# Substitutions in a minibinder against a CarD-like protein

Our target is a CarD-like/TRCF RNAP-interacting domain-containing protein from unclassified Lachnospiraceae.

Target sequence: MFQKKDIIYSETIGVCVVDDIVKLADNKKDTYQYYLLRSVAERKKKAYIPVENHTVQLRRLMTLQEAVAVQKEPDYEKKDTLVKGEVQYVIENSKNGERLTENNKMIVQNS

Starting binder: SREEVRKEVKEISIAAHKLAQYMVNKPEAEKLFFEALELAQQINANIDSMSEEELQKNLSRLRKILEEFIKAIQQ

A model of the two together, with the target as the first chain:
């Protein structure tokens, strides 16, 4: 289960942030929880994805090692645009503040 | 019957919630989704106090909203 502020991948909008987890109800007995996802690349692009039983694939981002490997594949230019955006996002965020040696998101902390 | 209305409203609600994940960047679909939830909530909250005629009118409207929602997510 993802948390608010997580950066994840959605097959419909690509790299996105979990802006909120909201409850939508149409009667007293039935409430539905949704991830409210917002595209990192296109701020206006949002999606409501049920927390449970969603068919839209949600997953963690690939690692830097995986992104570099994908980028080197012979057919990379033909790859899904959202996946290519993920690869670029992962590589760019490795360069920016993390300087992966110090701030690798897997090194220290989950918060 | 009221029981049949309650069952159909629940079925419509389940369908709408299942399809909500496909209304990415579709403002018309989003509008229709929330209209459906609001009407379903209204029906459920007042199911015992509405007349049979009023229930059928609201149920017919809810069916139409769901149809338009499905069309909107397919655009």
């Amino acid at each position: 289960m993802f948390q608010k502020k997580d950066i994840i991948y959605s097959e419909t909008i690509g790299v996105c942030v979990v802006d909120d987890i909201v409850k939508l109800a149409d009667n007293k007995k039935d409430t539905y929880q949704y991830y409210l996802l917002r595209s990192v690349a296109e701020r206006k692009k949002k999606a409501y994805i049920p927390v449970e039983n969603h068919t839209v694939q949600l997953r963690r981002l690939m690692t830097l090692q995986e992104a570099v490997a994908v980028q080197k594949e012979p057919d990379y230019e033909k790859k899904d645009t959202l996946v290519k955006g993920e690869v670029q996002y992962v590589i760019e965020n490795s360069k920016n503040g993390e300087r992966l040696t110090e701030n690798n998101k897997m090194i220290v902390q989950n918060s | 019957s009221r029981e049949e209305v309650r069952k159909e409203v629940k079925e419509i609600s389940i369908a709408a919630h299942k399809l909500a994940q496909y209304m990415v960047n579709k403002p018309e679909a989003e509008k229709l989704f929330f209209e459906a939830l609001e009407l379903a909530q209204q029906i459920n909250a007042n199911i015992d106090s509405m007349s049979e005629e009023e229930l059928q009118k609201n149920l017919s409207r809810l069916r139409k909203i769901l149809e338009e929602f499905i069309k909107a997510i397919q655009q």

Every structure and binding outcome here is computed, not measured.

## Gln21Phe + Asn25Tyr

With Gln21Phe + Asn25Tyr, the binder is predicted to bind less readily. In the parent sequence, our best design so far, loop residue Gln21 packs against the target's Ile49, Pro50 and Val56 and hydrogen-bonds to Thr55 and the Val56 backbone. The binder's Asn25 rests against target Lys45. This variant has no reliable pose, perhaps because phenylalanine cannot supply those hydrogen bonds.

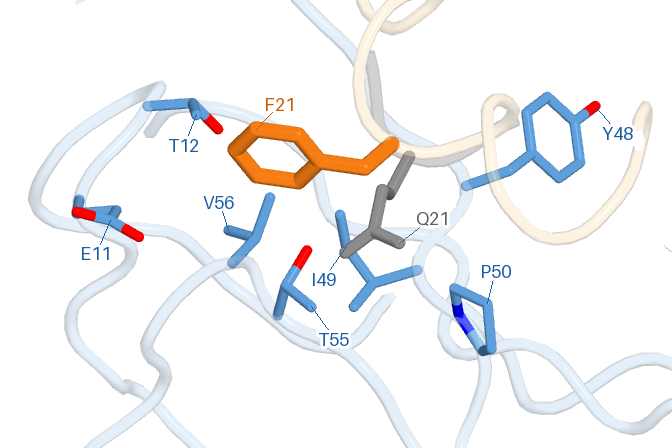
Gln21Phe overlaid on the parent pose near target Ile49, Thr55 and Val56, with the old side chain gray, the new orange and the target blue. The close-ups each come from a single predicted structure, whose polar contacts are dashed; the discussion ignores those that don't recur across predictions.

## Glu11Ala

Glu11Ala makes predicted binding no different. Neither side chain at this first-helix position touches the target steadily, so the charge seems dispensable. We keep the parent sequence.

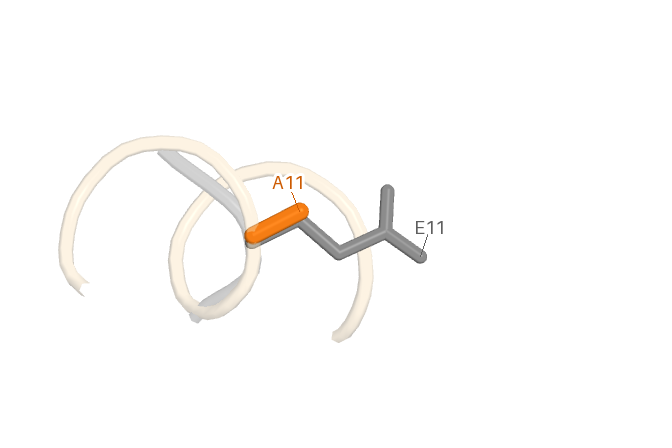
Glu11Ala, with no target residue close enough to show.

## Gln21Ser + Glu30Ala

Gln21Ser + Glu30Ala is likely detrimental to binding, and its pose is uncertain. Serine is polar, but probably too short to reach glutamine's partners. On the binder's second helix, alanine cannot form Glu30's salt bridge with target Lys46. Either loss could matter.

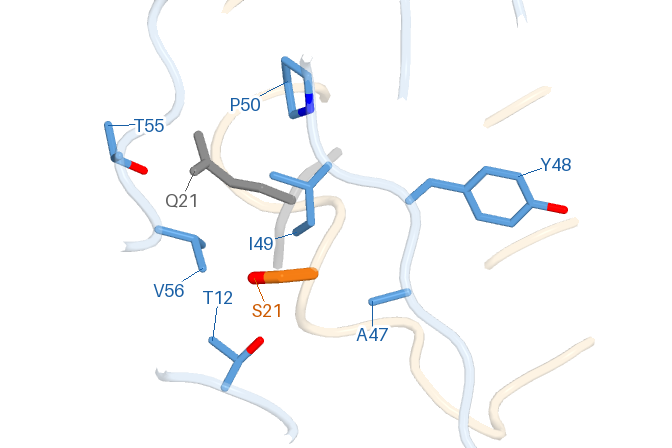
Gln21Ser near target Ile49, Thr55 and Val56.

## Gln21Ile + Phe34Ile

Through Gln21Ile + Phe34Ile, predicted affinity falls, again without a dependable pose. Isoleucine offers no side-chain hydrogen bonds at position 21. On the second helix, it also replaces the broad ring that Phe34 lays against the target's Leu24 and Tyr48, so being hydrophobic may not be enough.

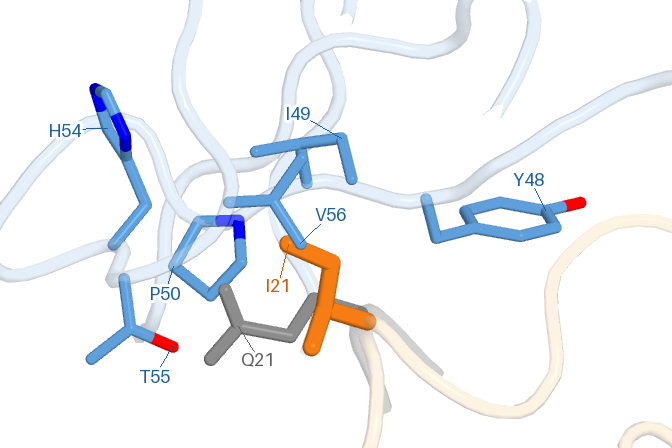
Gln21Ile overlaid on the parent pose near target Ile49, Thr55 and Val56.

## Glu11Ala + Val24Ala + Asn25Gly + Gln41Phe

Carrying these four substitutions, the binder is predicted to bind more readily. In its loop, Val24 touched target Ile13 and Lys45, whereas Ala24 sits against Ala47. Gly25 trades asparagine's Lys45 contact for a backbone hydrogen bond with target Lys46, suggesting that small residues let the chains approach closely.

On the second helix, Phe41 keeps the backbone hydrogen bond to target Asp26 and extends the packing across Ala25 to Lys28. Ala11 still makes no steady contact. We cannot credit any one substitution, and all four enter the parent sequence.

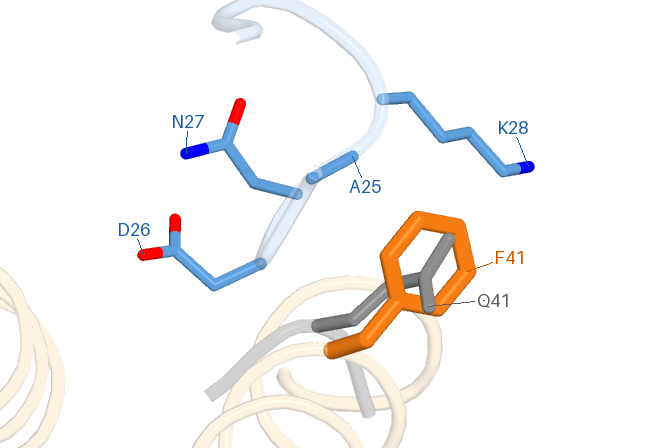
Gln41Phe beside target Ala25, Asp26, Asn27 and Lys28.

## Tyr22Phe

Tyr22Phe makes predicted binding stronger, and we carry it forward. This loop tyrosine originally hydrogen-bonded to target Thr55, but in the current parent it simply packs against Val56, as phenylalanine does. The contacts do not explain the gain, though shedding an unpaired hydroxyl beside a hydrophobic residue might help.

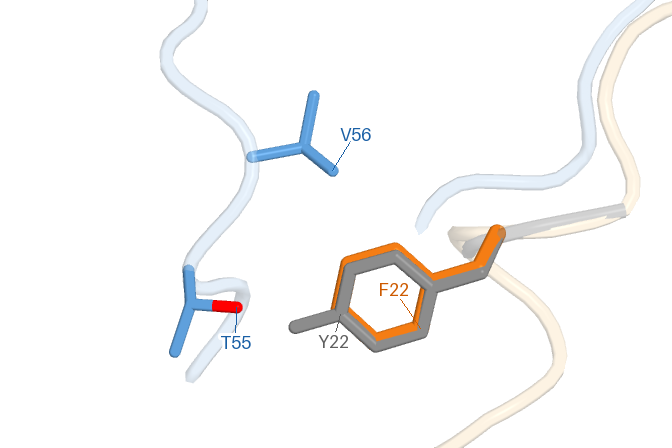
Tyr22Phe beside target Thr55 and Val56.

## Phe41Tyr

Phe41Tyr is likely detrimental to binding. Tyrosine keeps the backbone hydrogen bond to target Asp26 and packs against Asp26 and Asn27, but loses Ala25 and Lys28. The added hydroxyl finds no partner and may shift the ring.

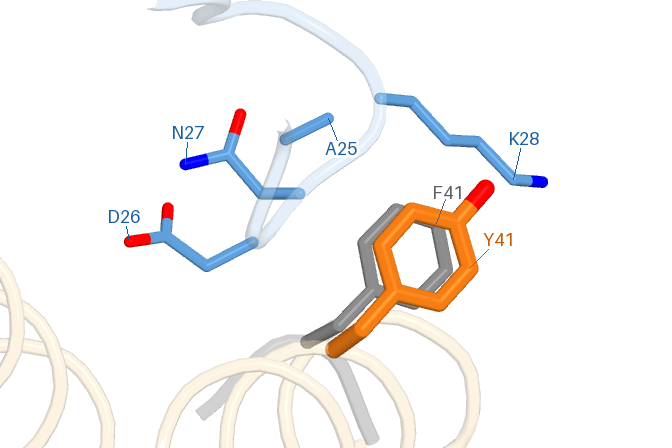
Phe41Tyr beside target Ala25 to Lys28.

## Ser13Lys + Ile14Phe + Phe22Leu + Ala40Leu

With this set, predicted affinity falls sharply and no trustworthy pose emerges. The binder's Ser13 had hydrogen-bonded to target Asp26, while Ile14 and Ala40 only grazed Tyr32 and Asp26, respectively. Enlarging all three could crowd that region, despite lysine's complementary charge. Leu22 also removes the ring facing target Val56.

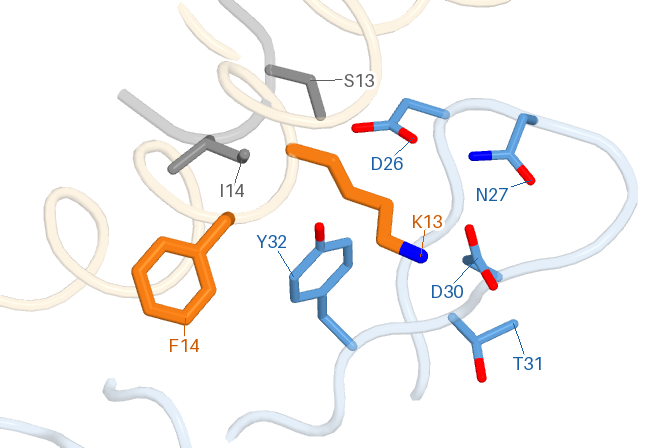
Ser13Lys + Ile14Phe overlaid on the parent pose near target Asp26, Asn27 and Tyr32.

## Ile14Lys + Phe41Gln

Given Ile14Lys + Phe41Gln, the binder is expected to bind less readily. Lys14, like isoleucine, only brushes target Tyr32. Gln41 packs against target Ala25 and Asp26 and hydrogen-bonds to the Ala25 backbone, but gives up the Asp26 backbone bond and the reach to Asn27 and Lys28. We cannot separate the two effects.

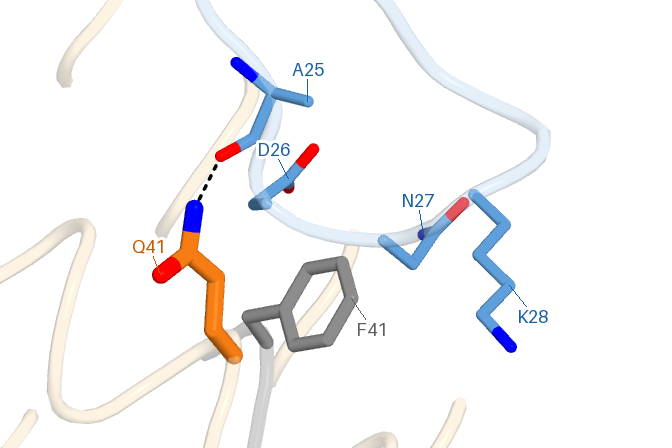
Phe41Gln beside target Ala25 to Lys28.

## Ala24Glu + Phe34Met + Phe41Glu + Ala45Asn

This combination makes predicted binding much weaker and leaves the pose unresolved. Glu24 puts a charge where alanine meets target Ala47, and Glu41 may repel target Asp26. Met34 removes the ring against the target's Leu24 and Tyr48, while Asn45 replaces an alanine that hardly reached Lys28.

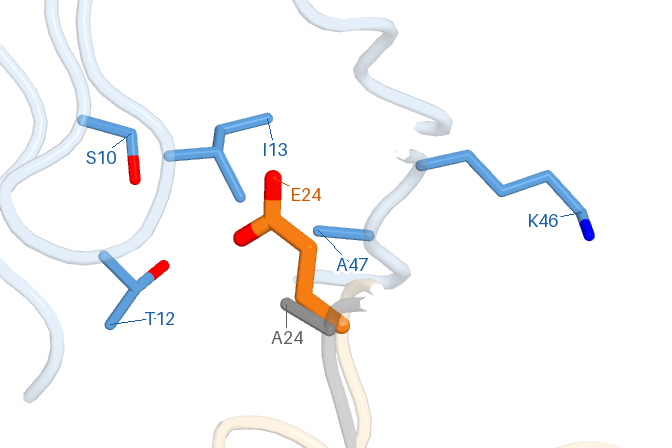
Ala24Glu overlaid on the parent pose near target Ile13, Lys46 and Ala47.

## Ile14Val + Phe33His + Phe41Trp + Ala45Gly

These substitutions are likely very detrimental to binding, and the model cannot place the binder with confidence. His33 is more polar than the phenylalanine that covered target Leu24, and Trp41 may be too bulky beside Asp26. Val14 and Gly45 alter only glancing contacts, although glycine could loosen the second helix.

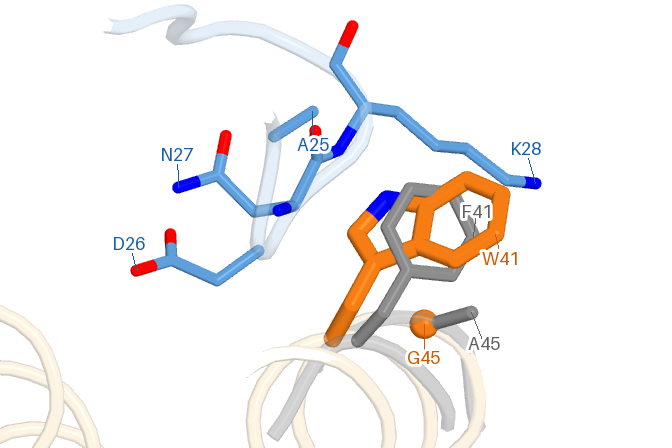
Phe41Trp + Ala45Gly overlaid on the parent pose near target Ala25 to Lys28.

## Ala40Thr + Phe41Gln

Through Ala40Thr + Phe41Gln, predicted affinity rises, and both join the parent sequence. Thr40 packs against target Asp26, which alanine scarcely reached. Gln41 trades the ring's wider contacts for Asp26 packing and a hydrogen bond to the target's Ala25 backbone.

Notice that Gln41 also appeared in a weaker variant, with Lys14. Its value may depend on its neighbors, and threonine's modest extra bulk plausibly suits this spot.

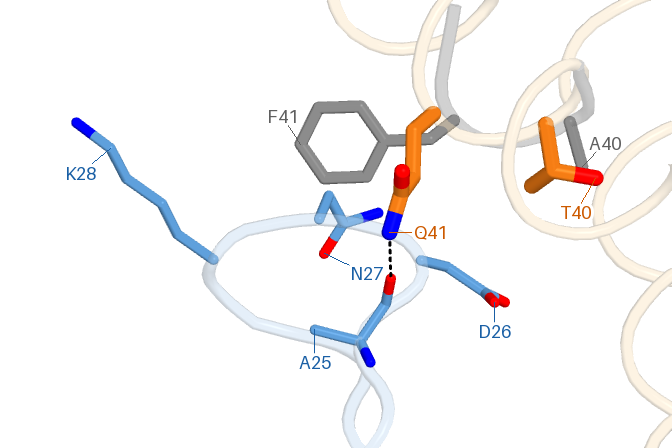
Ala40Thr + Phe41Gln beside target Ala25 to Lys28.

## Glu30Met + Thr40His

With Glu30Met + Thr40His, the binder is predicted to bind far less readily. Met30 packs against target Tyr48 but forfeits the Lys46 salt bridge, and His40 makes only faint contact with target Asp26. A new salt bridge between binder Lys10 and target Asp30 apparently fails to compensate.

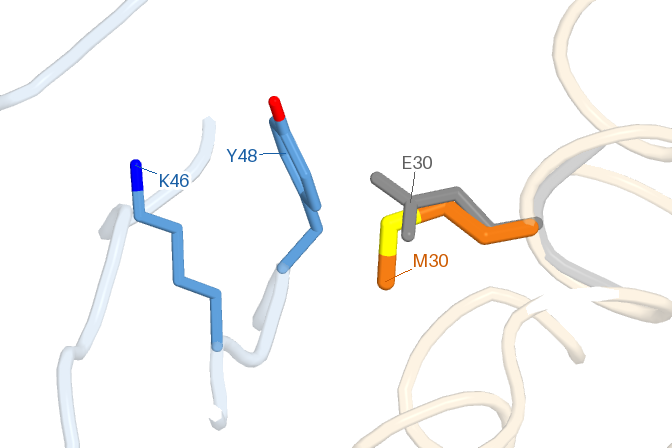
Glu30Met near target Lys46 and Tyr48.

## Met23Gln + Gly25Ala + Phe34Val + Asn44Leu

These substitutions make predicted binding much weaker, with no convincing pose. The binder's Met23 and Phe34 both packed against target Tyr48, and now one is polar and the other smaller. Leu44 cannot reproduce asparagine's hydrogen bond to the target's Asp26 backbone. Ala25 may constrain the loop where glycine, by now, only skimmed target Lys45 and Lys46.

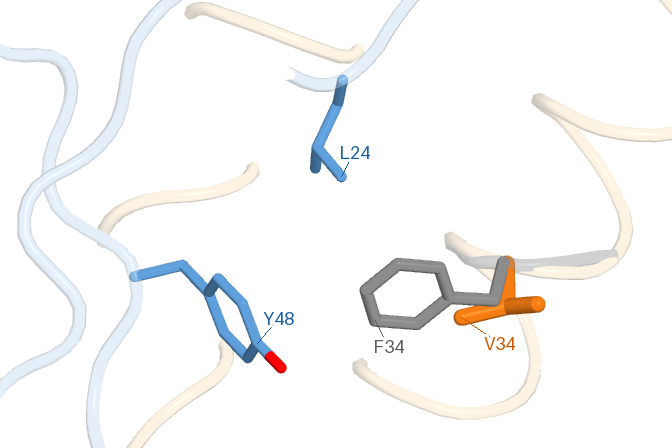
Phe34Val overlaid on the parent pose near target Leu24 and Tyr48.

## Lys57Arg

Lys57Arg is likely neutral for binding and is not retained. It preserves the charge at a third-helix position where neither residue steadily touches the target.

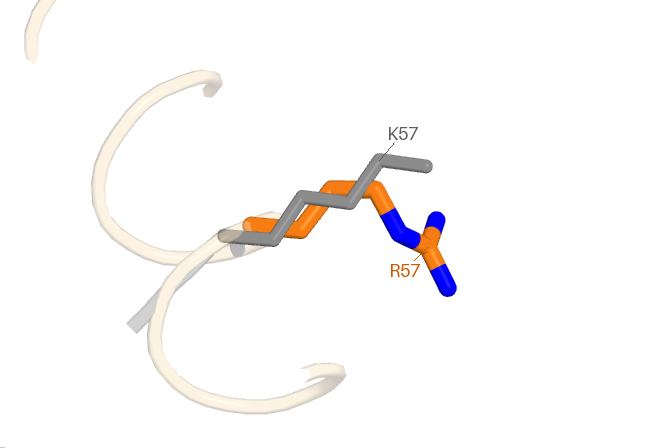
Lys57Arg, with no target residue within drawing range.

## Leu55Ala + Leu66His

Under Leu55Ala + Leu66His, predicted affinity holds steady. Both positions lie on the third helix, without lasting target contacts before or after. The parent sequence stays.

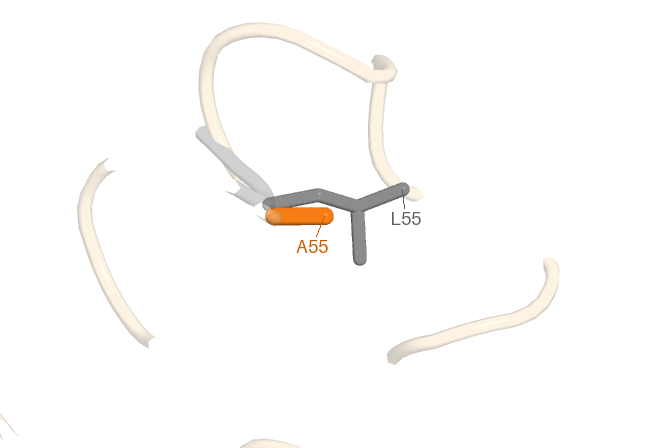
Leu55Ala, with no target residue nearby to show.

## What the target asks of a binder

Our best design carries Glu11Ala + Tyr22Phe + Val24Ala + Asn25Gly + Ala40Thr, with position 41 back at glutamine. It has a confidently modelled interface and is predicted to bind far better than the starting binder.

Best design: SREEVRKEVKAISIAAHKLAQFMAGKPEAEKLFFEALELTQQINANIDSMSEEELQKNLSRLRKILEEFIKAIQQ

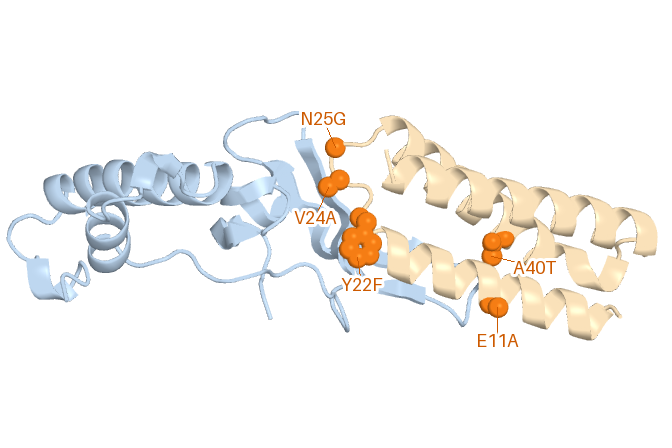
The final complex, with the target pale blue, the binder pale orange and side chains that differ from the start as orange spheres.

The predictions favor small or moderate polar side chains around the target's Ala25 and Asp26, supplied by the binder's Ser13, His17, Thr40, Gln41 and Asn44. His17 also engages target Tyr32 and Tyr34, with Ala20 against Tyr34. In the binder's loop, they favor Gln21 for hydrogen bonds to target Thr55 and Val56, phenylalanine at 22, and small residues at 24 and 25. The binder's Met23, Phe33 and Phe34 give hydrophobic cover to target Leu24 and Tyr48, and Glu30 pairs with Lys46.

The predictions argue against replacing Gln21, giving up that salt bridge, removing the rings at 33 and 34, or adding bulk at 13 and 40. Those warnings all come from combined substitutions, so each remains an inference about the individual position.